# Fitting a nanobody to a cysteine hydrolase family protein

The starting design is a nanobody modelled against a patch of loops and helices on a cysteine hydrolase family protein from Bacillota. All structures and outcomes here are computed predictions, untested by experiment.

Target: MSKLLVVVDYQNDFVSGSLGFDGAEELEDPIKNRVLEYLSAGDDVVYTLDTHKDNYLQSNEGHNLPIEHCIIGTKGHELYGSIKDLLKEKKIIYKIYVWI

Starting nanobody: QVQLQESGGGLVQAGGSLRLSCAASGRTSSIAATGWFRQAPGKEREFVAAITRKGVTTNYADSVKGRFTISRDNAKNTVYLQMNSLKPEDTAVYYCAALDPLGPGREFHYWGQGTQVTVSS

A model of the two together, with the target as the first chain:
């Protein structure tokens, strides 16, 4: 049974943008190394993106966390740094969760 | 682990001013935003203001815009809420809260004990 690595929401707004924190940039290399480790072992990798529309502040999340972030079409929504290029180069697929 | 301590609450007449402080200690480097919330007796807790660590972005509830100002002193790990033109409707317990984006749910997880602000008419 192969393993699955999920790269969760490593986007500009969680690193250097509106919800960034000190040292978030230092996660780039560990994430990159883990992706390469999984791929070399024949295991699977996918990623997720936090995605909001420009009406975020009127959403349920926006009422509880009234700080705009990861708005579709903005720089803040994009993957951070070399992770963006790595996931594109390795053709890692975007995973959308569907609830029933 | 982050600990938050509010100070600066008290009794003030309508039209007066107070400055609240929120001192953070512990692993403060993971904090992405600090916010102020308030809860009056018998009411739901409501958002007042927030300031982000990196974007230096501020957000305010409509009810306090133009009267309250949030600011941060990074050297002291302290966030301030300057409250001007206070009204009796501002009477509440004011809570400081901190957001750790690595925590579950991306919500304000760390909360202070609260400081009472009472505005008399």
């Amino acid at each position: 049974m192969s393993k699955l690595l999920v790269v969760v929401d490593y986007q500009n707004d969680f690193v250097s943008g509106s919800l960034g924190f000190d040292g978030a940039e230092e996660l780039e290399d560990p994430i990159k190394n883990r992706v390469l480790e999984y791929l070399s072992a024949g295991d699977d990798v996918v990623y997720t993106l936090d995605t909001h529309k420009d009406n975020y502040l009127q959403s349920n999340e926006g009422h509880n966390l009234p700080i705009e972030h990861c708005i579709i079409g903005t720089k803040g929504h994009e993957l951070y740094g070399s992770i963006k290029d790595l996931l594109k180069e390795k053709k890692i697929i975007y995973k959308i969760y569907v609830w029933i | 682990q982050v600990q938050l301590q509010e100070s600066g609450g008290g009794l003030v007449q309508a039209g007066g001013s107070l400055r609240l402080s929120c001192a953070a200690s512990g692993r403060t480097s993971s904090i992405a935003a600090t916010g102020w919330f308030r809860q009056a007796p018998g009411k739901e807790r409501e958002f007042v203001a927030a300031i982000t660590r990196k974007g230096v972005t501020t957000n305010y509830a409509d009810s306090v815009k133009g009267r309250f100002t949030i600011s941060r002193d990074n050297a002291k790990n302290t966030v301030y809420l300057q409250m001007n033109s206070l009204k009796p409707e501002d009477t509440a317990v004011y809570y400081c809260a901190a957001l750790d984006p690595l925590g579950p749910g991306r919500e304000f997880h760390y909360w202070g004990q609260g400081t009472q602000v009472t505005v008399s008419s």

Numbering runs sequentially along each chain, without an antibody scheme. The binder's CDR2 loop supplies much of the polar contact: Arg53 and Lys54 form salt bridges with target Asp22 and Glu25, respectively. CDR1 touches target Leu19 and Asp22, while framework Phe47 rests on target Pro66. CDR3 covers the target's hydrophobic Phe14, Leu19, Phe21 and Leu65, and its Arg106 pairs with target Asp9.

## 1. S29G+A32R+T52S

Q: Binder Ser29 makes a backbone hydrogen bond with target Asp22, Ala32 touches target Leu19, and Thr52 meets target Ser18 and Ile67. Could S29G+A32R+T52S cost the binder some of its grip?

A: Yes, the predicted grip loosens greatly, and the start remains the running best. No reliable binding arrangement emerges, so contacts cannot explain the loss.

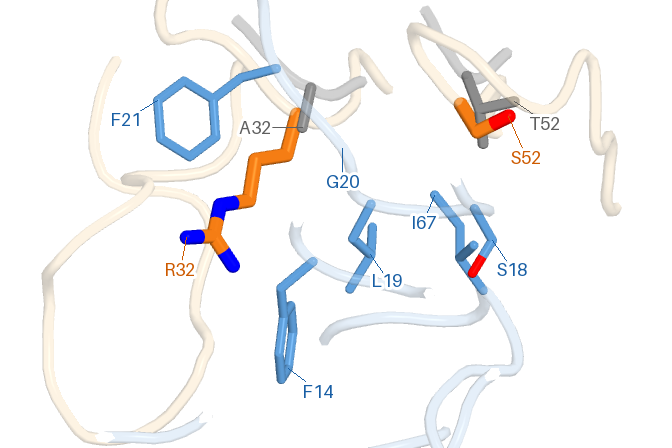
A32R and T52S near target Ser18, Leu19 and Ile67, with old side chains gray, new ones orange and target residues blue. Each close-up shows one of several predicted models, with close polar atoms joined by dashes; the description keeps to bonds found in a majority of the models.

## 2. I31F+A32G+R106L

Q: Binder Ile31 grazes target Gly20 and Phe21, Ala32 touches target Leu19, and Arg106 meets target Asp9 and Phe14. Is I31F+A32G+R106L likely to gain or lose affinity?

A: It is predicted to lose a great deal. The design cannot be placed confidently on the target, and no single mutation can be blamed.

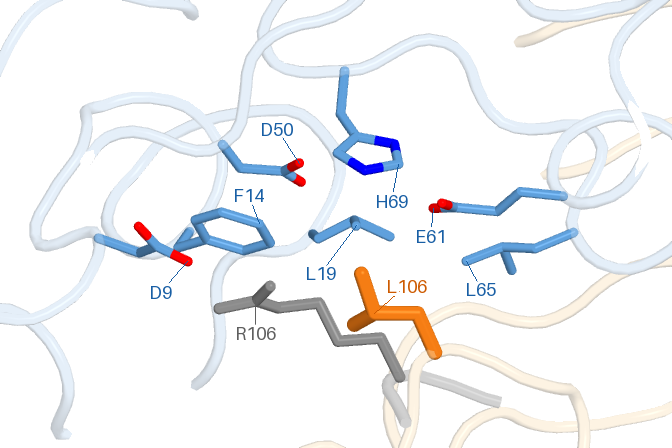
R106L among target Asp9, Phe14, Asp50 and Glu61.

## 3. T52S+G55V+P101A

Q: Binder Thr52 lies against target Ser18 and Ile67, Gly55 skims target Gly17, and Pro101 rests on target Phe21. Is binding preserved in T52S+G55V+P101A?

A: Predicted binding is preserved and greatly improved, making this the running best. Ser52 hydrogen-bonds to the backbone of target Ser18, Val55 covers target Gly17 and Ser18, and Ala101 keeps the Phe21 contact. CDR2 plausibly fits the target loop more closely, though the mutations' contributions cannot be separated.

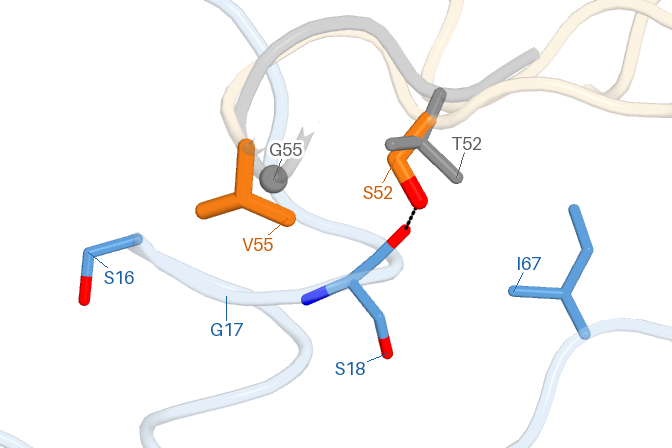
T52S and G55V beside target Gly17, Ser18 and Ile67.

## 4. A32P+S52L+A101G

Q: Binder Ala32 touches target Leu19, Ser52 bonds to target Ser18, and Ala101 meets target Phe21. Would swapping the running best for A32P+S52L+A101G improve our hit?

A: No, it is a predicted setback. Pro32 adds contact with target Phe21 and Leu52 reaches target Ile67, but the serine's hydrogen bond disappears and Gly101 hardly reaches Phe21. Neighbouring CDR2 contacts also go, suggesting that leucine crowds the loop.

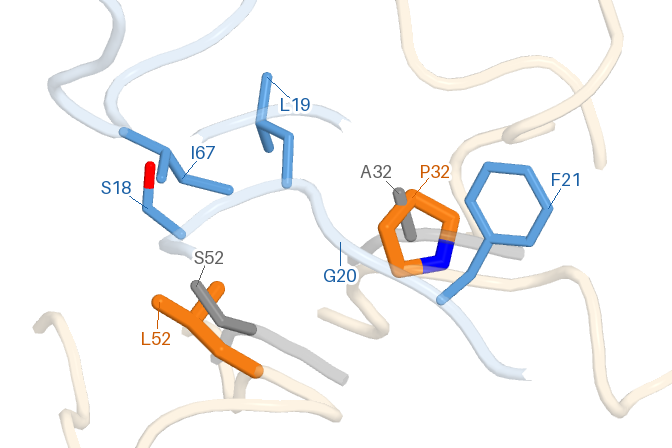
A32P and S52L near target Ser18, Leu19, Phe21 and Ile67.

## 5. S29G+A33V+R106L

Q: Binder Ser29 bonds to target Asp22, and Ala33 grazes target Leu19 and Ile67. Arg106 now pairs with target Asp9 and Asp50 while touching Phe14, Glu61 and Leu65. What verdict would you give S29G+A33V+R106L?

A: Neutral; predicted binding is about flat, and the running best stays. Gly29 keeps the backbone bond, Val33 and binder Thr57 settle against target Ile67, and Leu106 touches target Phe14 and Leu19. The added packing may offset the lost salt bridges.

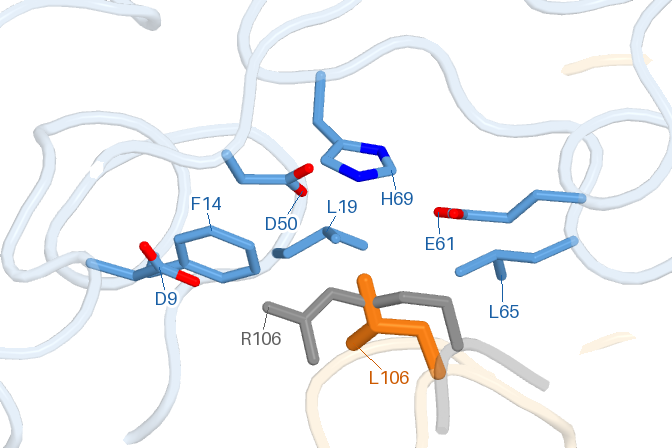
R106L with target Asp9, Phe14, Leu19 and Asp50.

## 6. S29E+A50L+A101L

Q: Binder Ser29, Ala50 and Ala101 contact target Asp22, Ile67 and Phe21, respectively. Which label suits S29E+A50L+A101L: beneficial, detrimental or neutral?

A: Strongly detrimental, by prediction. Glu29 keeps the backbone bond, Leu50 adds target Pro66, and Leu101 adds target Phe14 and Leu19. However, binder Ser52 and Val55 lose their packing against target Ser18. The extra bulk may displace CDR2, and glutamate may be unwelcome beside acidic Asp22.

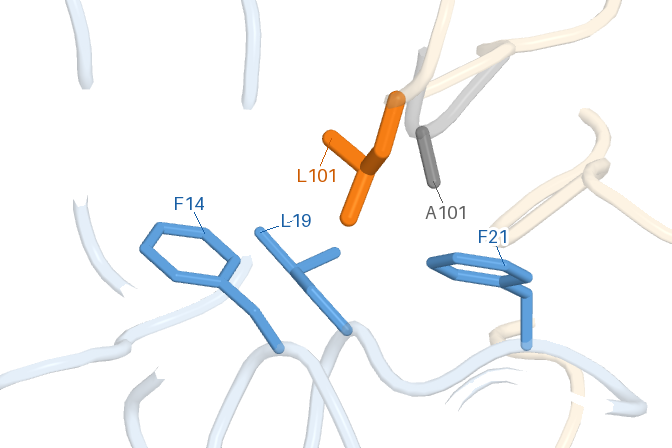
A101L beside target Phe14, Leu19 and Phe21.

## 7. S30L+R106L

Q: Binder Ser30 only brushes target Phe21, while Arg106 pairs with target Asp9 and Asp50. Could S30L+R106L cost the binder some grip?

A: Yes, the modelled grip loosens. Leu30 meets target Phe21 as binder Leu102 leaves it. Leu106 touches target Phe14, Glu61, Leu65 and His69 but cannot form salt bridges, a loss that perhaps lacks the compensation available in design 5.

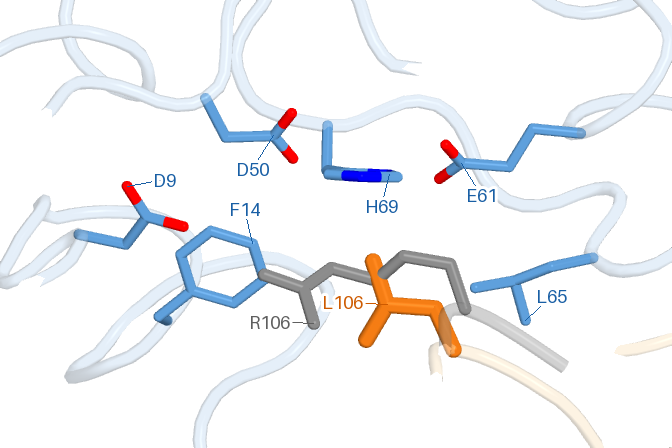
R106L among target Asp9, Asp50, Leu65 and His69.

## 8. A33P+V55Q+A101S

Q: Binder Ala33 skims target Leu19 and Ile67, Val55 covers target Gly17 and Ser18, and Ala101 meets target Phe21. Is A33P+V55Q+A101S likely to gain or lose affinity?

A: A large loss is expected. There is no dependable complex to inspect, but proline may distort CDR1, and polar replacements may suit these packing sites poorly.

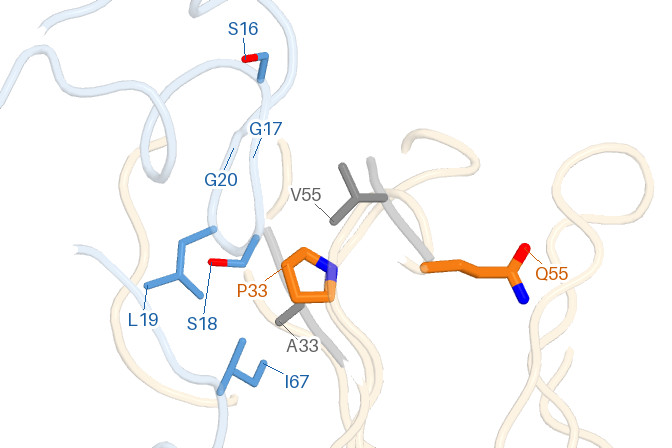
A33P and V55Q near target Gly17, Ser18, Leu19 and Ile67.

## 9. K54L+N59Y+R106N

Q: Binder Lys54 pairs with target Glu25 and bonds to the target backbone at Val15 and Phe21. Asn59 bonds to the backbone of target Pro66, and Arg106 pairs with target Asp9 and Asp50. Is binding preserved in K54L+N59Y+R106N?

A: No, predicted binding is reduced. Leu54 lies against target Ser16, Gly20 and Phe21, and Tyr59 against target Ile67, both without polar bonds. Asn106 hydrogen-bonds to target Asp50 and Glu61, which probably fails to repay the lost bonds and charge pairs.

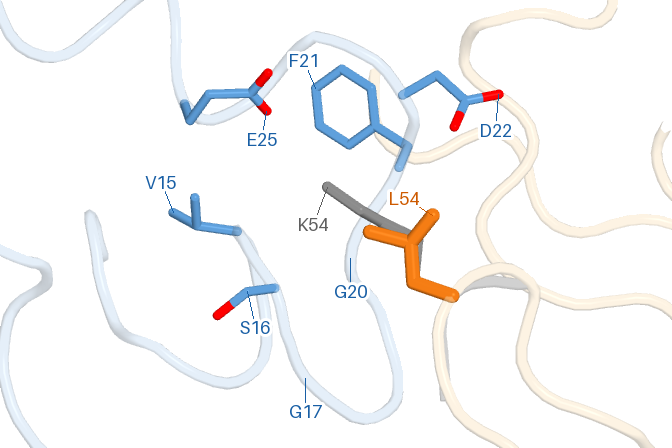
K54L beside target Val15, Ser16, Phe21 and Glu25.

## 10. A32R+A33V

Q: Binder Ala32 rests on target Leu19, and Ala33 scarcely reaches target Leu19 and Ile67. Would swapping the running best for A32R+A33V improve our hit?

A: Yes, it is a predicted improvement and becomes the running best. Arg32 hydrogen-bonds to the target backbone at Phe14 and Leu19 and lies along Leu19 and Phe21. Val33 and binder Thr57 meet target Ile67, although binder Leu99 and Leu102 lose some packing.

Arginine plausibly suits this site because its stem can cover hydrophobic side chains while its tip bonds to backbone oxygens. A32R also appears in design 1, so any benefit can apparently be undone by the surrounding sequence.

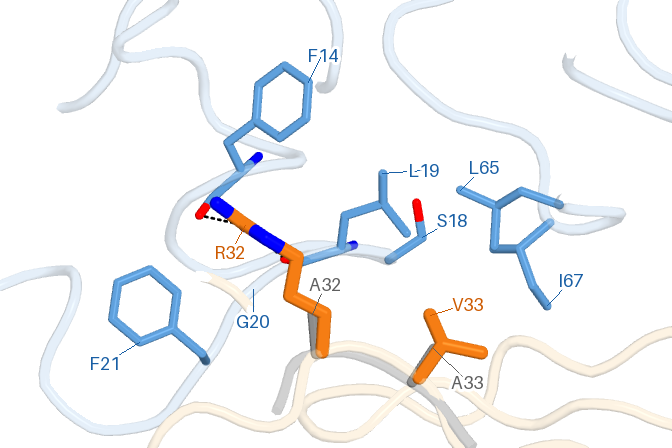
A32R and A33V with target Phe14, Leu19, Phe21 and Ile67.

## 11. S52T+V55G+R106P

Q: Binder Ser52 touches target Ser18, and Val55 covers target Gly17 and Ser18. Arg106 now pairs with target Asp50 and lies against Phe14, Glu61 and Leu65. What verdict would you give S52T+V55G+R106P?

A: Unfavourable; computed binding goes down. Thr52 regains target Ile67, but Gly55 makes almost no contact and Pro106 retains only target Glu61. Thinner packing and the missing salt bridge may both matter.

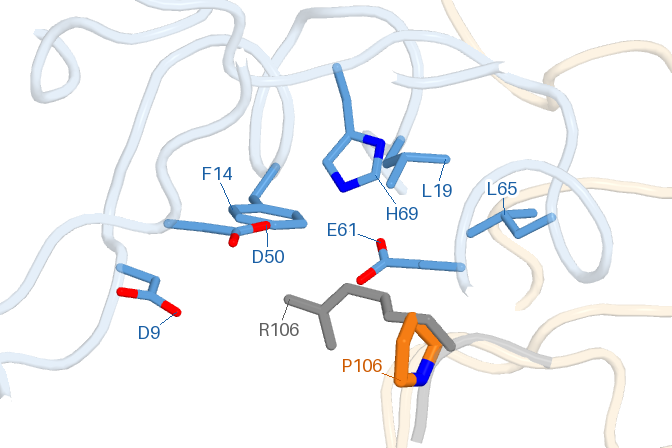
R106P among target Phe14, Asp50, Glu61 and Leu65.

## 12. S52T+V55G+R106Y

Q: Binder Ser52 and Val55 again start against target Ser18, with Arg106 paired to target Asp50. Is S52T+V55G+R106Y beneficial, detrimental or neutral?

A: Detrimental, the prediction says. Tyr106 keeps only target Phe14, and binder Thr57 leaves target Ser18, as in design 11. Both designs restore the original CDR2, which could account for part of their decline.

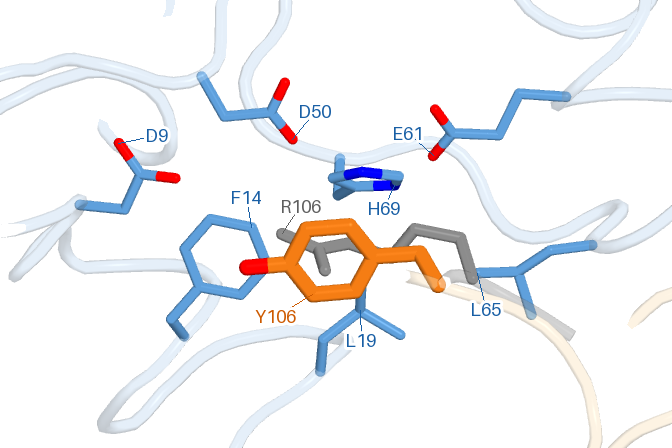
R106Y near target Phe14, Asp50 and Leu65.

## 13. S30R+S52D+R53S

Q: Binder Ser30 brushes target Phe21, Ser52 touches target Ser18, and Arg53 pairs with target Asp22. Could S30R+S52D+R53S cost the binder some grip?

A: Yes, the predicted grip loosens sharply, leaving no trustworthy placement. Removing a salt bridge and putting a charge into the close fit at position 52 are possible causes.

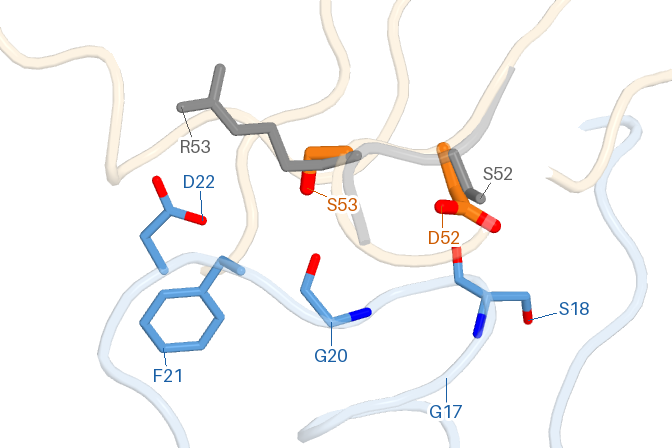
S52D and R53S, laid onto the earlier design's pose, near target Ser18 and Asp22.

## 14. S30N+A50H+T58N

Q: Binder Ala50 sits against target Ile67, while Ser30 and Thr58 graze target Phe21 and Ile67, respectively. Is S30N+A50H+T58N likely to gain or lose affinity?

A: It is expected to lose heavily. His50 bonds to the backbone of target Pro66 and touches Ile67, while neither asparagine makes much contact. Binder Val55 and Thr57 lose packing, so a larger residue at 50 may disturb CDR2, as in design 6.

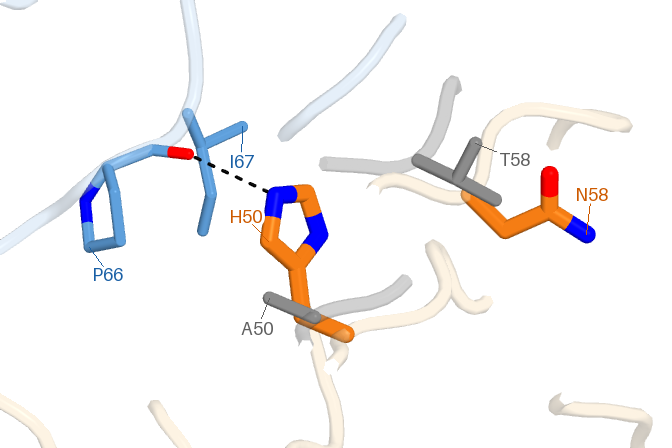
A50H and T58N beside target Pro66 and Ile67.

## 15. I31V+R32D

Q: Binder Ile31 skims target Gly20 and Phe21, and Arg32 bonds to the target backbone at Phe14 and Leu19. Is binding preserved in I31V+R32D?

A: No, modelled binding is greatly reduced. Val31 stays peripheral, and Asp32 merely touches target Leu19. R32D is the likelier cause, since short, negative aspartate cannot donate arginine's hydrogen bonds.

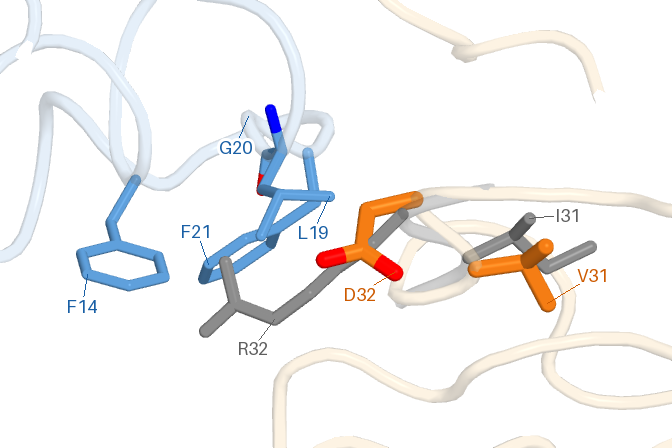
R32D and I31V near target Phe14, Leu19 and Phe21.

## 16. R32Y+V33A+A101P

Q: Binder Arg32 bonds to target Phe14 and Leu19, Val33 meets target Ile67, and Ala101 touches target Phe21. Would swapping the running best for R32Y+V33A+A101P improve our hit?

A: No, it is a large predicted setback, with no credible complex to examine. Giving up arginine's bonds and valine's packing may contribute, as may the restored proline.

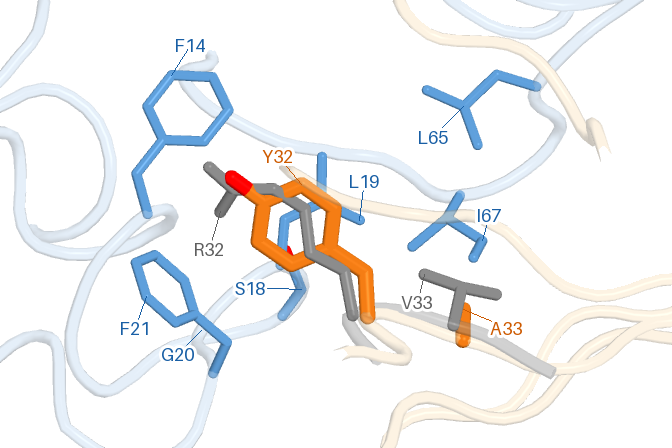
R32Y and V33A with target Phe14, Leu19 and Ile67.

## What this target wants

The overall best is design 10, which carries A32R+A33V+T52S+G55V+P101A. Its interface is confidently modelled, and it is predicted to bind far better than the start.

Final nanobody: QVQLQESGGGLVQAGGSLRLSCAASGRTSSIRVTGWFRQAPGKEREFVAAISRKVVTTNYADSVKGRFTISRDNAKNTVYLQMNSLKPEDTAVYYCAALDALGPGREFHYWGQGTQVTVSS

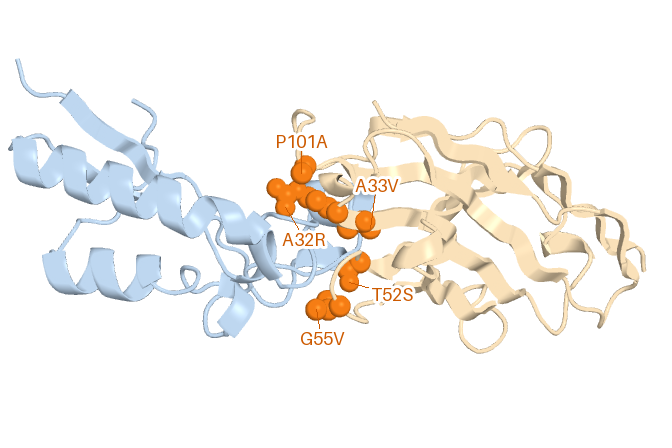
The final complex, with the target pale blue, the binder pale orange and side chains that differ from the start as orange spheres.

The predictions favor a binder that bonds to the target's exposed backbone while covering the hydrophobic side chains nearby. Binder Arg32 and Lys54 do both, and Asn59 and the main chain at 29 add further backbone bonds. Positive residues at binder positions 53, 54 and 106 complement target Asp22, Glu25 and Asp50, although leucine at 106 is tolerated in one combination.

For packing, they favor modest side chains: valine at 33 against target Ile67, valine at 55 and serine at 52 against target Ser18, and alanine at 50 and 101. Binder Phe47, Leu99 and Phe108 complete the cover over target Leu65 and Pro66.

They disfavor designs with bulk at binder positions 50, 52 or 101, aspartate at 32 or 52, or the loss of CDR2's positive charges. Because the mutations all come in groups, these preferences for individual positions remain inferences.